A phenylalanine on one helix of the target, flanked by a tryptophan and a leucine, lay at the middle of the site, with charged side chains around the rim. The target was a phage protein from an unclassified Hydrogenobaculum, or possibly one domain of it, and the binder was a three-helix minibinder of 74 residues.

Target sequence: MEKLELPKDIKDKILATCVNKVLCLEAMKYVYLVKKDDGTLDVAEEFDNIDYHALWFVVLSVVNKARRLLRGESIEDI

Starting binder: SDKRSFKIQKEYTKLFEKFKEVKARGDSEETEKELKKIKKEMKELVKQIVDLHVDDEEDKKRYKGKMNRKIRRL

Folding the sequences together gives this model.
């Protein structure tokens, strides 16, 4: 499975919705896209590499928002 | 990005800081009971944050499992 960085436009949209932008930027380092065998994109994360527990929650938020944006949801909804 | 998500994150951070403080006191029956109580409260906050952010039921199970495993390993 090929790992792809989140596109800049998706990162920018997620960042615009974040309360703590510094923590959000840090969380994005752990989130990536994977291209599945059927050609569709999904969002994945490297959860096991995180030692700072509060970062887990922000990573989860980023994953969810990225998935919603990939499904075509607007910035107001995520 | 909403207030509830931020509040849960702050509550979790407070519990984790308390966990570290209690663990530093050393092993005893009293500290073991307190650590277990704190882990239970942390797992409840995990449930709340996952339910708030995740729509897919299989993903909810997966993320709760991953986060609960890390809490168990503390």
């Amino acid at each position: 499975m090929e790992k792809l960085e989140l596109p800049k436009d998706i990162k920018d949209k997620i960042l615009a919705t974040c309360v703590n932008k510094v923590l959000c930027l840090e969380a994005m380092k752990y989130v990536y896209l994977v291209k599945k065998d059927d050609g569709t994109l999904d969002v994945a994360e490297e959860f096991d590499n995180i030692d700072y527990h509060a970062l887990w929650f922000v990573v989860l938020s980023v994953v969810n928002k990225a998935r919603r944006l990939l499904r075509g949801e607007s910035i107001e909804d995520i | 990005s909403d207030k509830r998500s931020f509040k849960i994150q702050k509550e979790y951070t407070k519990l984790f800081e308390k966990f570290k403080e209690v663990k530093a006191r050393g092993d005893s029956e009293e500290t073991e009971k307190e650590l277990k109580k704190i882990k239970k409260e942390m797992k409840e906050l995990v449930k709340q944050i996952v339910d708030l952010h995740v729509d897919d039921e299989e993903d909810k199970k997966r993320y709760k499992g991953k986060m609960n495993r890390k809490i168990r390993r503390l």

All structures and binding outcomes here were predicted in silico, not measured. Each variant was built on the best design so far, the incumbent, and compared with it. Mutations were carried forward only when a variant became the incumbent. Residues belong to the binder unless marked as the target's.

The short version for I8W+M67L: likely better binding. On helix 3, M67 had lain against target F47 and W56, while L67 held only W56. On helix 1, I8 had grazed target F57, and W8 found no steady partner. These contacts did not explain the gain, and neither mutation could be credited alone. The variant became the incumbent.

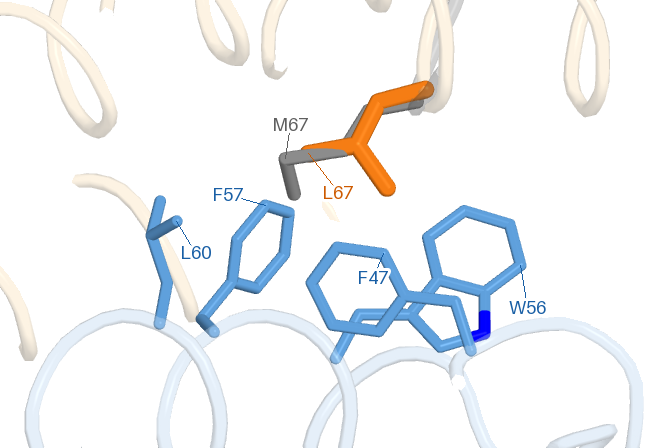
M67L beside target F47, W56, F57 and L60, with the old side chain gray, the new one orange and target residues blue. Dashes in these pictures mark polar contacts in a single prediction; the text follows the consensus of the predictions, so the two can differ.

Computed for I49F+V54D: much weaker binding. On helix 2, F49 kept the isoleucine's contact with target F57 and also reached L60. In the following loop, V54 had rested on target L60, whereas D54 only brushed target N64 and R67. A crowding ring or a charge beside a hydrophobic patch could have been responsible.

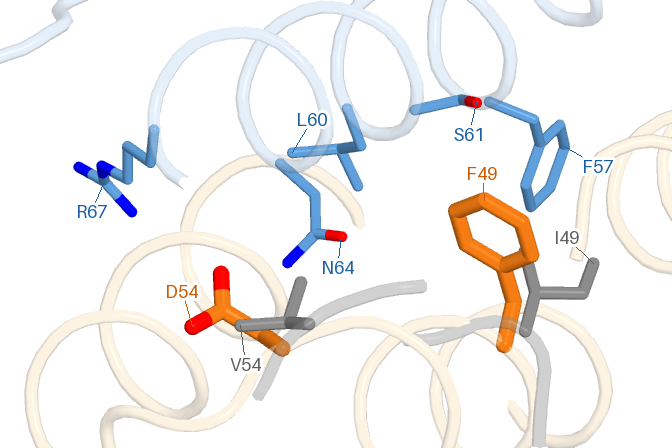
I49F+V54D with target F57, L60, S61, N64 and R67.

Affinity annotation (Y12R): a predicted decline from the incumbent. Y12, on helix 1, had hydrogen-bonded to target H53 and packed against both that histidine and F57. R12 lay along target A54 and F57 but lost the histidine. A flexible, charged chain was apparently a poor substitute for the phenol ring.

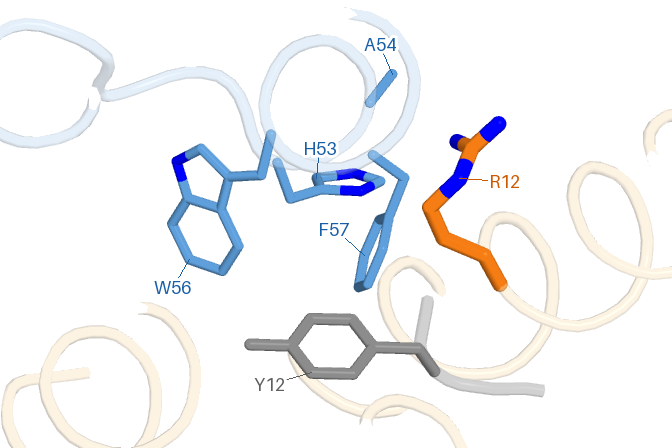
Y12R with target H53, A54, W56 and F57.

All told, the Y12N+D59Y variant was predicted to bind more weakly. N12 touched target F57 but again left target H53 unattended. On helix 3, Y59 traded the aspartate's salt bridge with target R67 for packing against it and a hydrogen bond to target D42. Either loss might have outweighed the new contacts.

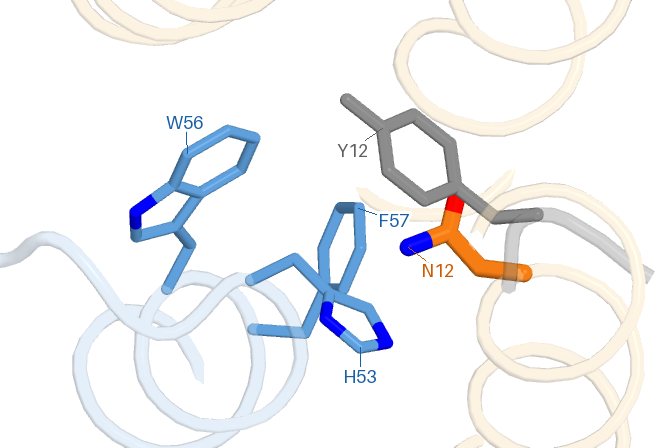
Y12N with target H53, W56 and F57.

The binder bearing Q9L+V54A was expected to hold the target less well than the incumbent. On helix 1, L9 kept the glutamine's contact with target F57 and added A54. The shortened side chain at binder position 54 no longer reached target L60. That lost packing was a plausible cause, though the pairing left it unproven.

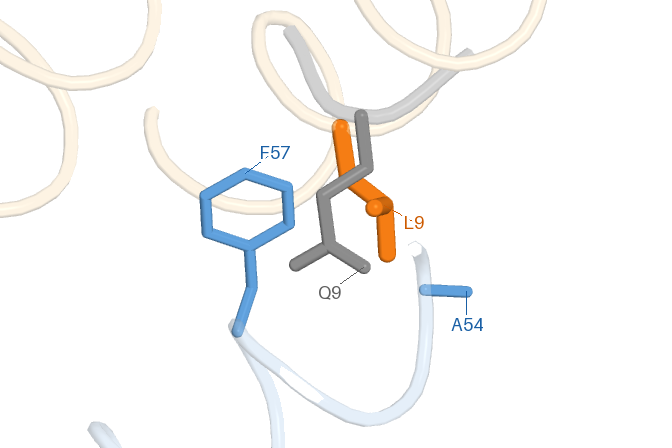
Q9L with target A54 and F57.

The model suggested that D2S+K70Y left affinity far lower, and it offered no reliable bound arrangement. In the incumbent, D2 on helix 1 formed a salt bridge with target K65. K70, on helix 3, lay across target F47 and W56 and hydrogen-bonded to the F47 backbone. The mutations removed a charge near each end of the binder, and their effects could not be separated.

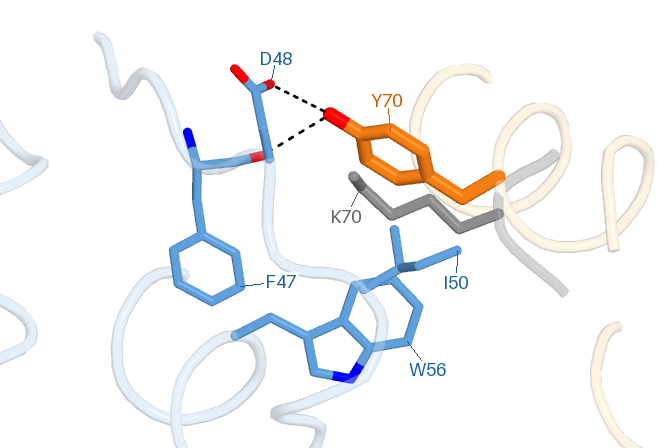
K70Y with target F47, D48, I50 and W56.

The short version for V46K+Y63K: likely much worse binding. V46, on helix 2, had sat against target F57, and Y63, on helix 3, against target E45, F47 and L60. The variant could not be placed with confidence, so its contacts were unknown. Burying a lysine's charge against a phenylalanine is generally costly, which offered one possible explanation.

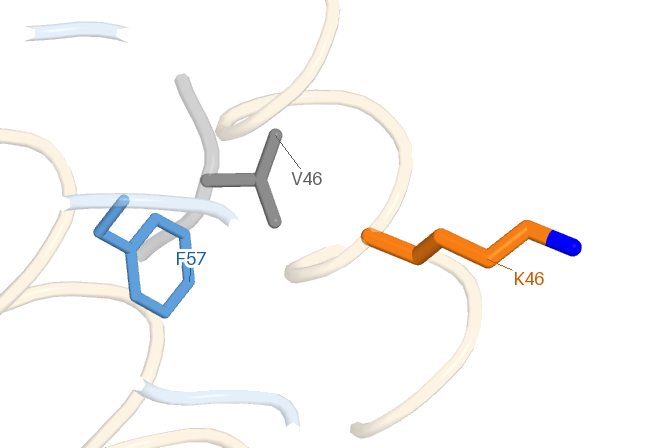
V46K near target F57, with the variant laid onto the earlier design's pose.

Computed for Y12G+H53V: far weaker binding. G12 kept only a glancing contact with target H53. The binder's own H53, on helix 2, had packed against target L60 and S61; valine lost that packing but kept a backbone hydrogen bond to target N64. Both positions shed surface, and glycine may also have loosened helix 1.

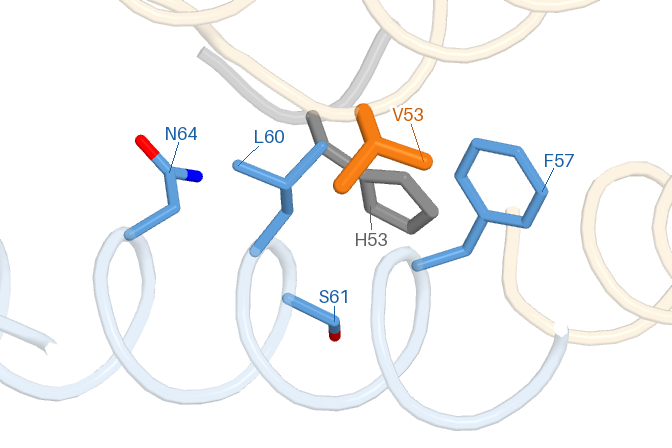
Binder H53V with target F57, L60, S61 and N64.

Affinity annotation (F6R+L67A): a steep predicted decline. On helix 1, R6 reached target V19, where F6 had lacked a steady contact. A67 still touched target W56 and added F47, while K70 lost its hold on that phenylalanine. The contacts gave no clear explanation, although alanine offers aromatic rings much less surface than leucine does.

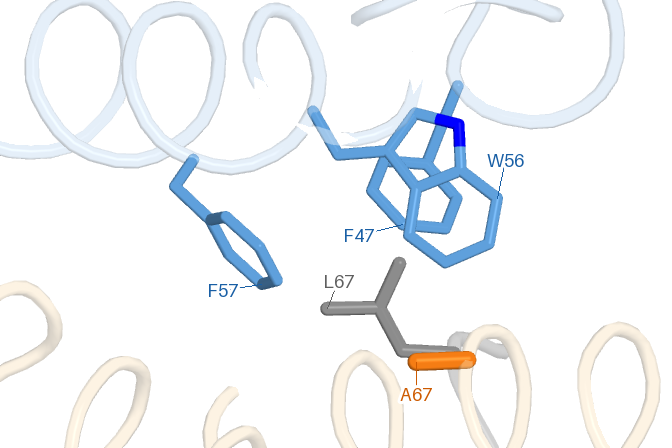
L67A with target F47, W56 and F57.

All told, the H53N variant was predicted to bind more strongly. N53 gave up the histidine's packing on target L60 and S61 but kept the backbone hydrogen bond to target N64, and nearby D55 gained a hydrogen bond to that same residue. A smaller polar side chain may have let the adjoining loop settle closer. This variant became the incumbent.

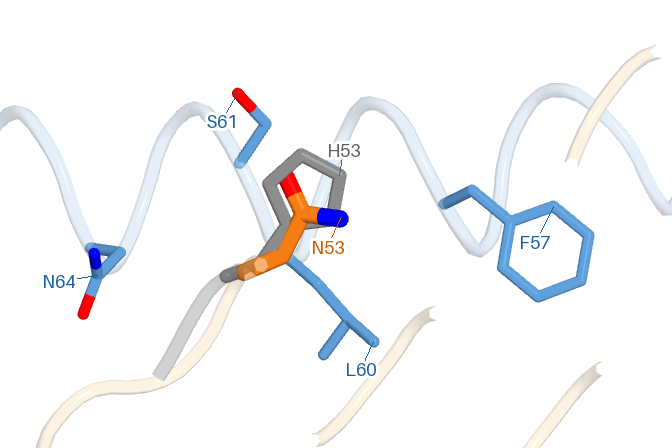
Binder H53N with target F57, L60, S61 and N64.

The binder bearing K70R was expected to hold the target about as well as the incumbent. Arginine stayed on target W56, left F47, and gained a salt bridge to target D51 and a hydrogen bond to the target's I50 backbone. The new polar contacts seemed only to offset the lost packing, and lysine was retained.

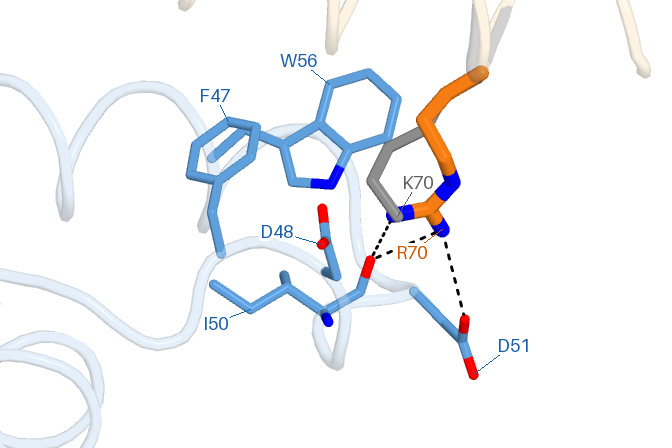
K70R with target F47, D48, I50, D51 and W56.

The model suggested that F6L+L67N left affinity far lower, with no dependable docking. F6 had only skimmed target V19, while L67 had rested on target W56. A polar amide is a poor match for a hydrophobic ring face, making L67N the more obvious suspect, but F6L could not be cleared.

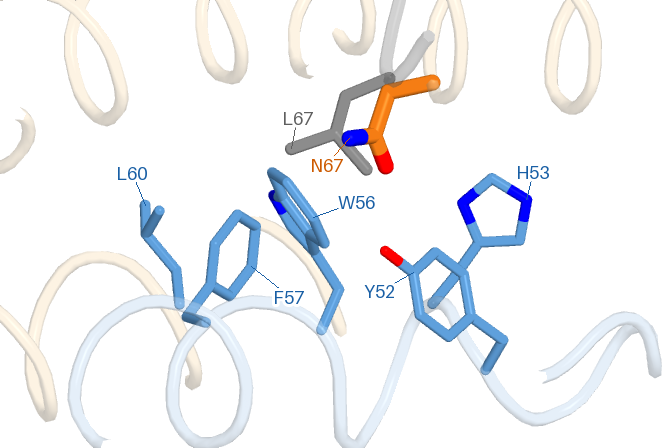
L67N with target Y52, H53, W56, F57 and L60.

The short version for E30D+I49A: likely better binding. Position 30, on helix 2, had no steady target contact in either form. A49 still touched target F57, and distant D2 gained contacts with target V19 and K65, while Q9 left target F57 and F16 left target H53. Less bulk at 49 may have let the binder reseat itself, though that mutation was never isolated. Both mutations passed into the new incumbent.

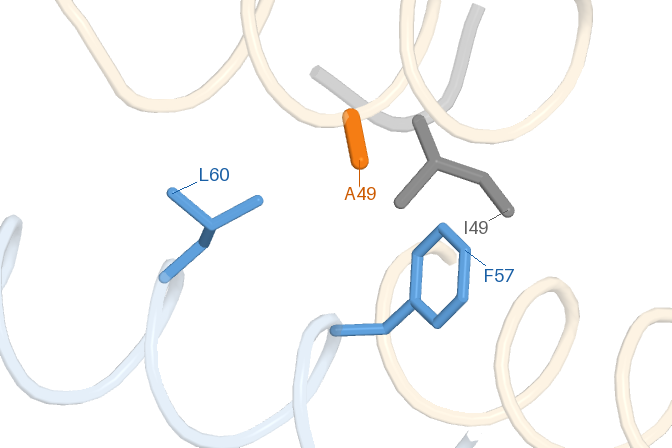
I49A with target F57 and L60.

Computed for Y63K: tighter binding. The tyrosine had hydrogen-bonded to target E45 and R67 and packed against E45 and F47. Lysine formed a salt bridge with target E45 and laid its chain on L60, despite the like charge of target R67 nearby. K66 meanwhile switched its salt bridge from target E45 to D48, so the gain may have come from pairing both acids. This pointed to V46K as the earlier pair's problem, although the background had since changed. The variant became the incumbent.

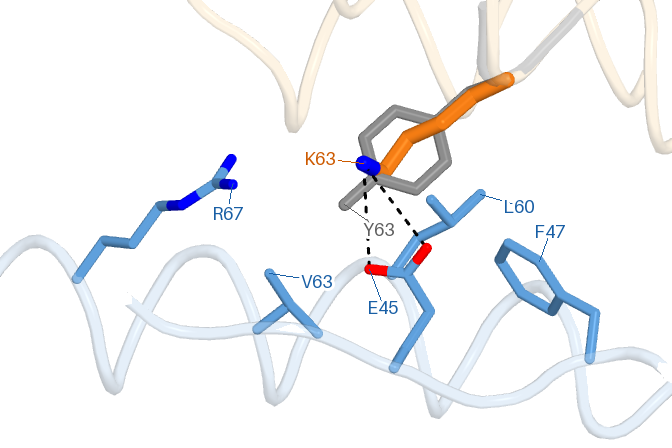
Y63K with target E45, F47, L60, V63 and R67.

Affinity annotation (R4E): no real predicted departure from the incumbent. Neither side chain at this helix 1 position engaged the target steadily, which probably explained why reversing the charge mattered so little. R4 stayed.

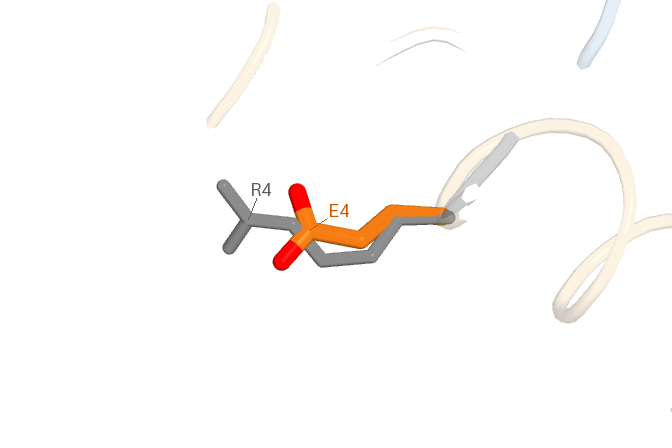
R4E, with no target residue close enough to be drawn.

All told, the Q9R+K70R variant was predicted to bind far more weakly. By now Q9 nestled among target L23, A54 and V58 and hydrogen-bonded to target Y52; R9 kept only L23 and V58. R70 lost the lysine's packing on target F47 and W56 and its salt bridge with D48, merely brushing target I50 and D51. K70R alone had been neutral, which cast suspicion on a bulky charge at 9, but that comparison came from an earlier incumbent.

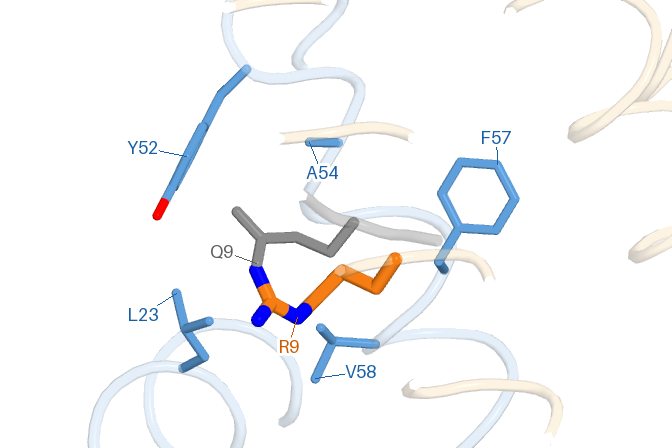
Q9R with target L23, Y52, A54, F57 and V58.

The binder bearing D59S was expected to hold the target far less well, and no trustworthy complex emerged. D59 had formed a salt bridge with target R67, which a short, neutral serine cannot reproduce. As a lone mutation, this was the clearest evidence that the aspartate mattered, probably through that charge pair.

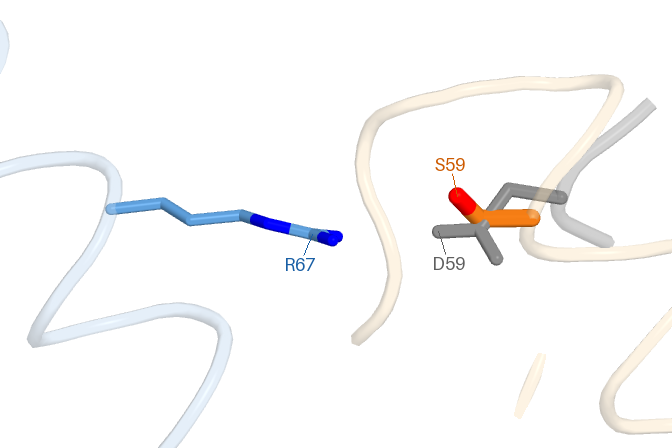
D59S near target R67, with the variant laid onto the earlier design's pose.

The model suggested that Q9M left affinity about where it was. Methionine stayed against target L23 and A54 but lost V58 and the hydrogen bond to target Y52. That bond therefore seemed dispensable when an uncharged chain of similar length filled the space. Q9 was retained.

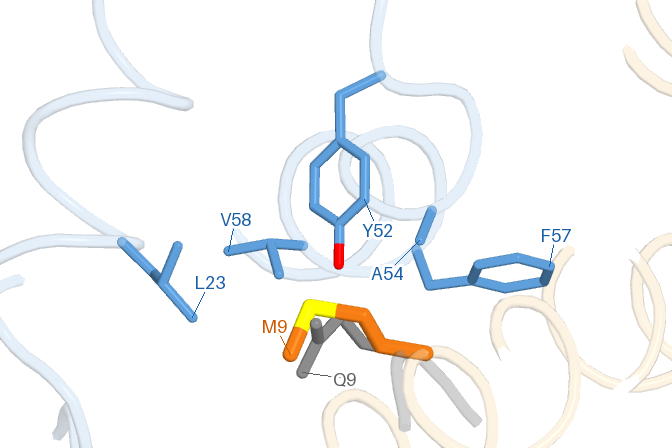
Q9M with target L23, Y52, A54, F57 and V58.

The short version for Q9G+D55N: likely much worse binding, with the binder's placement left uncertain. Glycine removed the side chain that had lain among target L23, A54 and V58. Asparagine removed the loop charge that had paired with target R71. Either change could have undermined the interface.

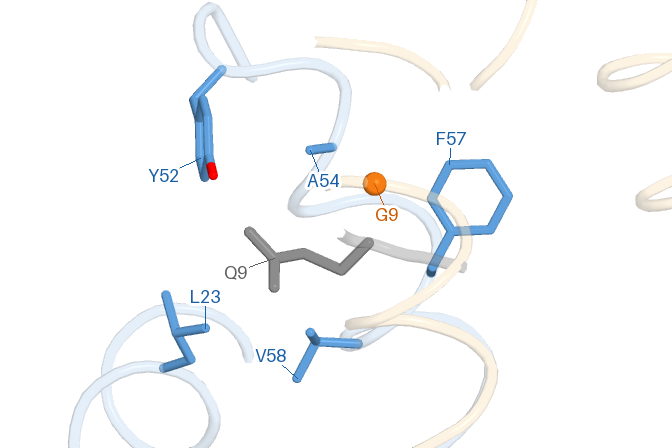
Q9G near target L23, Y52, A54, F57 and V58, with the variant laid onto the earlier design's pose.

The best design overall carried I8W+E30D+I49A+H53N+Y63K+M67L. It was predicted to bind far better than the start, with a confidently modelled interface.

Final binder: SDKRSFKWQKEYTKLFEKFKEVKARGDSEDTEKELKKIKKEMKELVKQAVDLNVDDEEDKKRKKGKLNRKIRRL

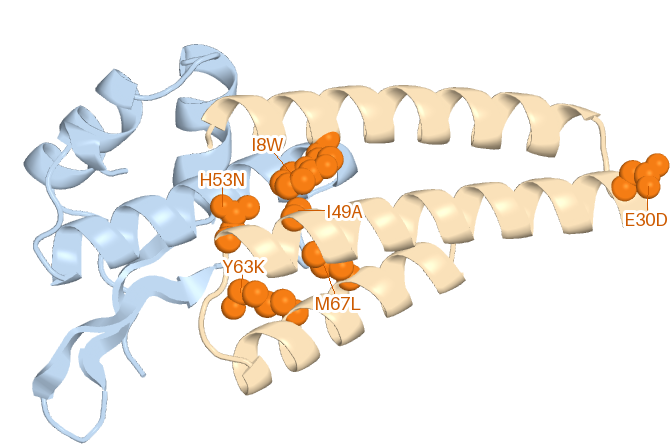
The final complex, with the target pale blue, the binder pale orange and side chains that differ from the start as orange spheres.

The predictions favored hydrophobic cover for target W56, F57 and L60, supplied in the final design by W8, Y12, L45, V46, A49, V50, L67 and I71. Tyrosine suited position 12, where it also hydrogen-bonded to target H53. On paired evidence only, leucine suited 67 and a small side chain suited 49. F6 covered the patch around target V19 and L23, and position 9 accepted uncharged glutamine or methionine. Asparagine was preferred at 53, beside target N64.

Around that core, the predictions favored complementary charges: D59 for target R67 and K63 for target E45, both supported by single mutations. D2 paired with target K65, D55 with target R71, and K66 and K70 with target D48. The clearest things to avoid were serine at 59 and arginine at 12. Paired mutations also argued, less firmly, against added charge at 9, 46 or 54, a polar residue at 67, and glycine in the binding face of helix 1.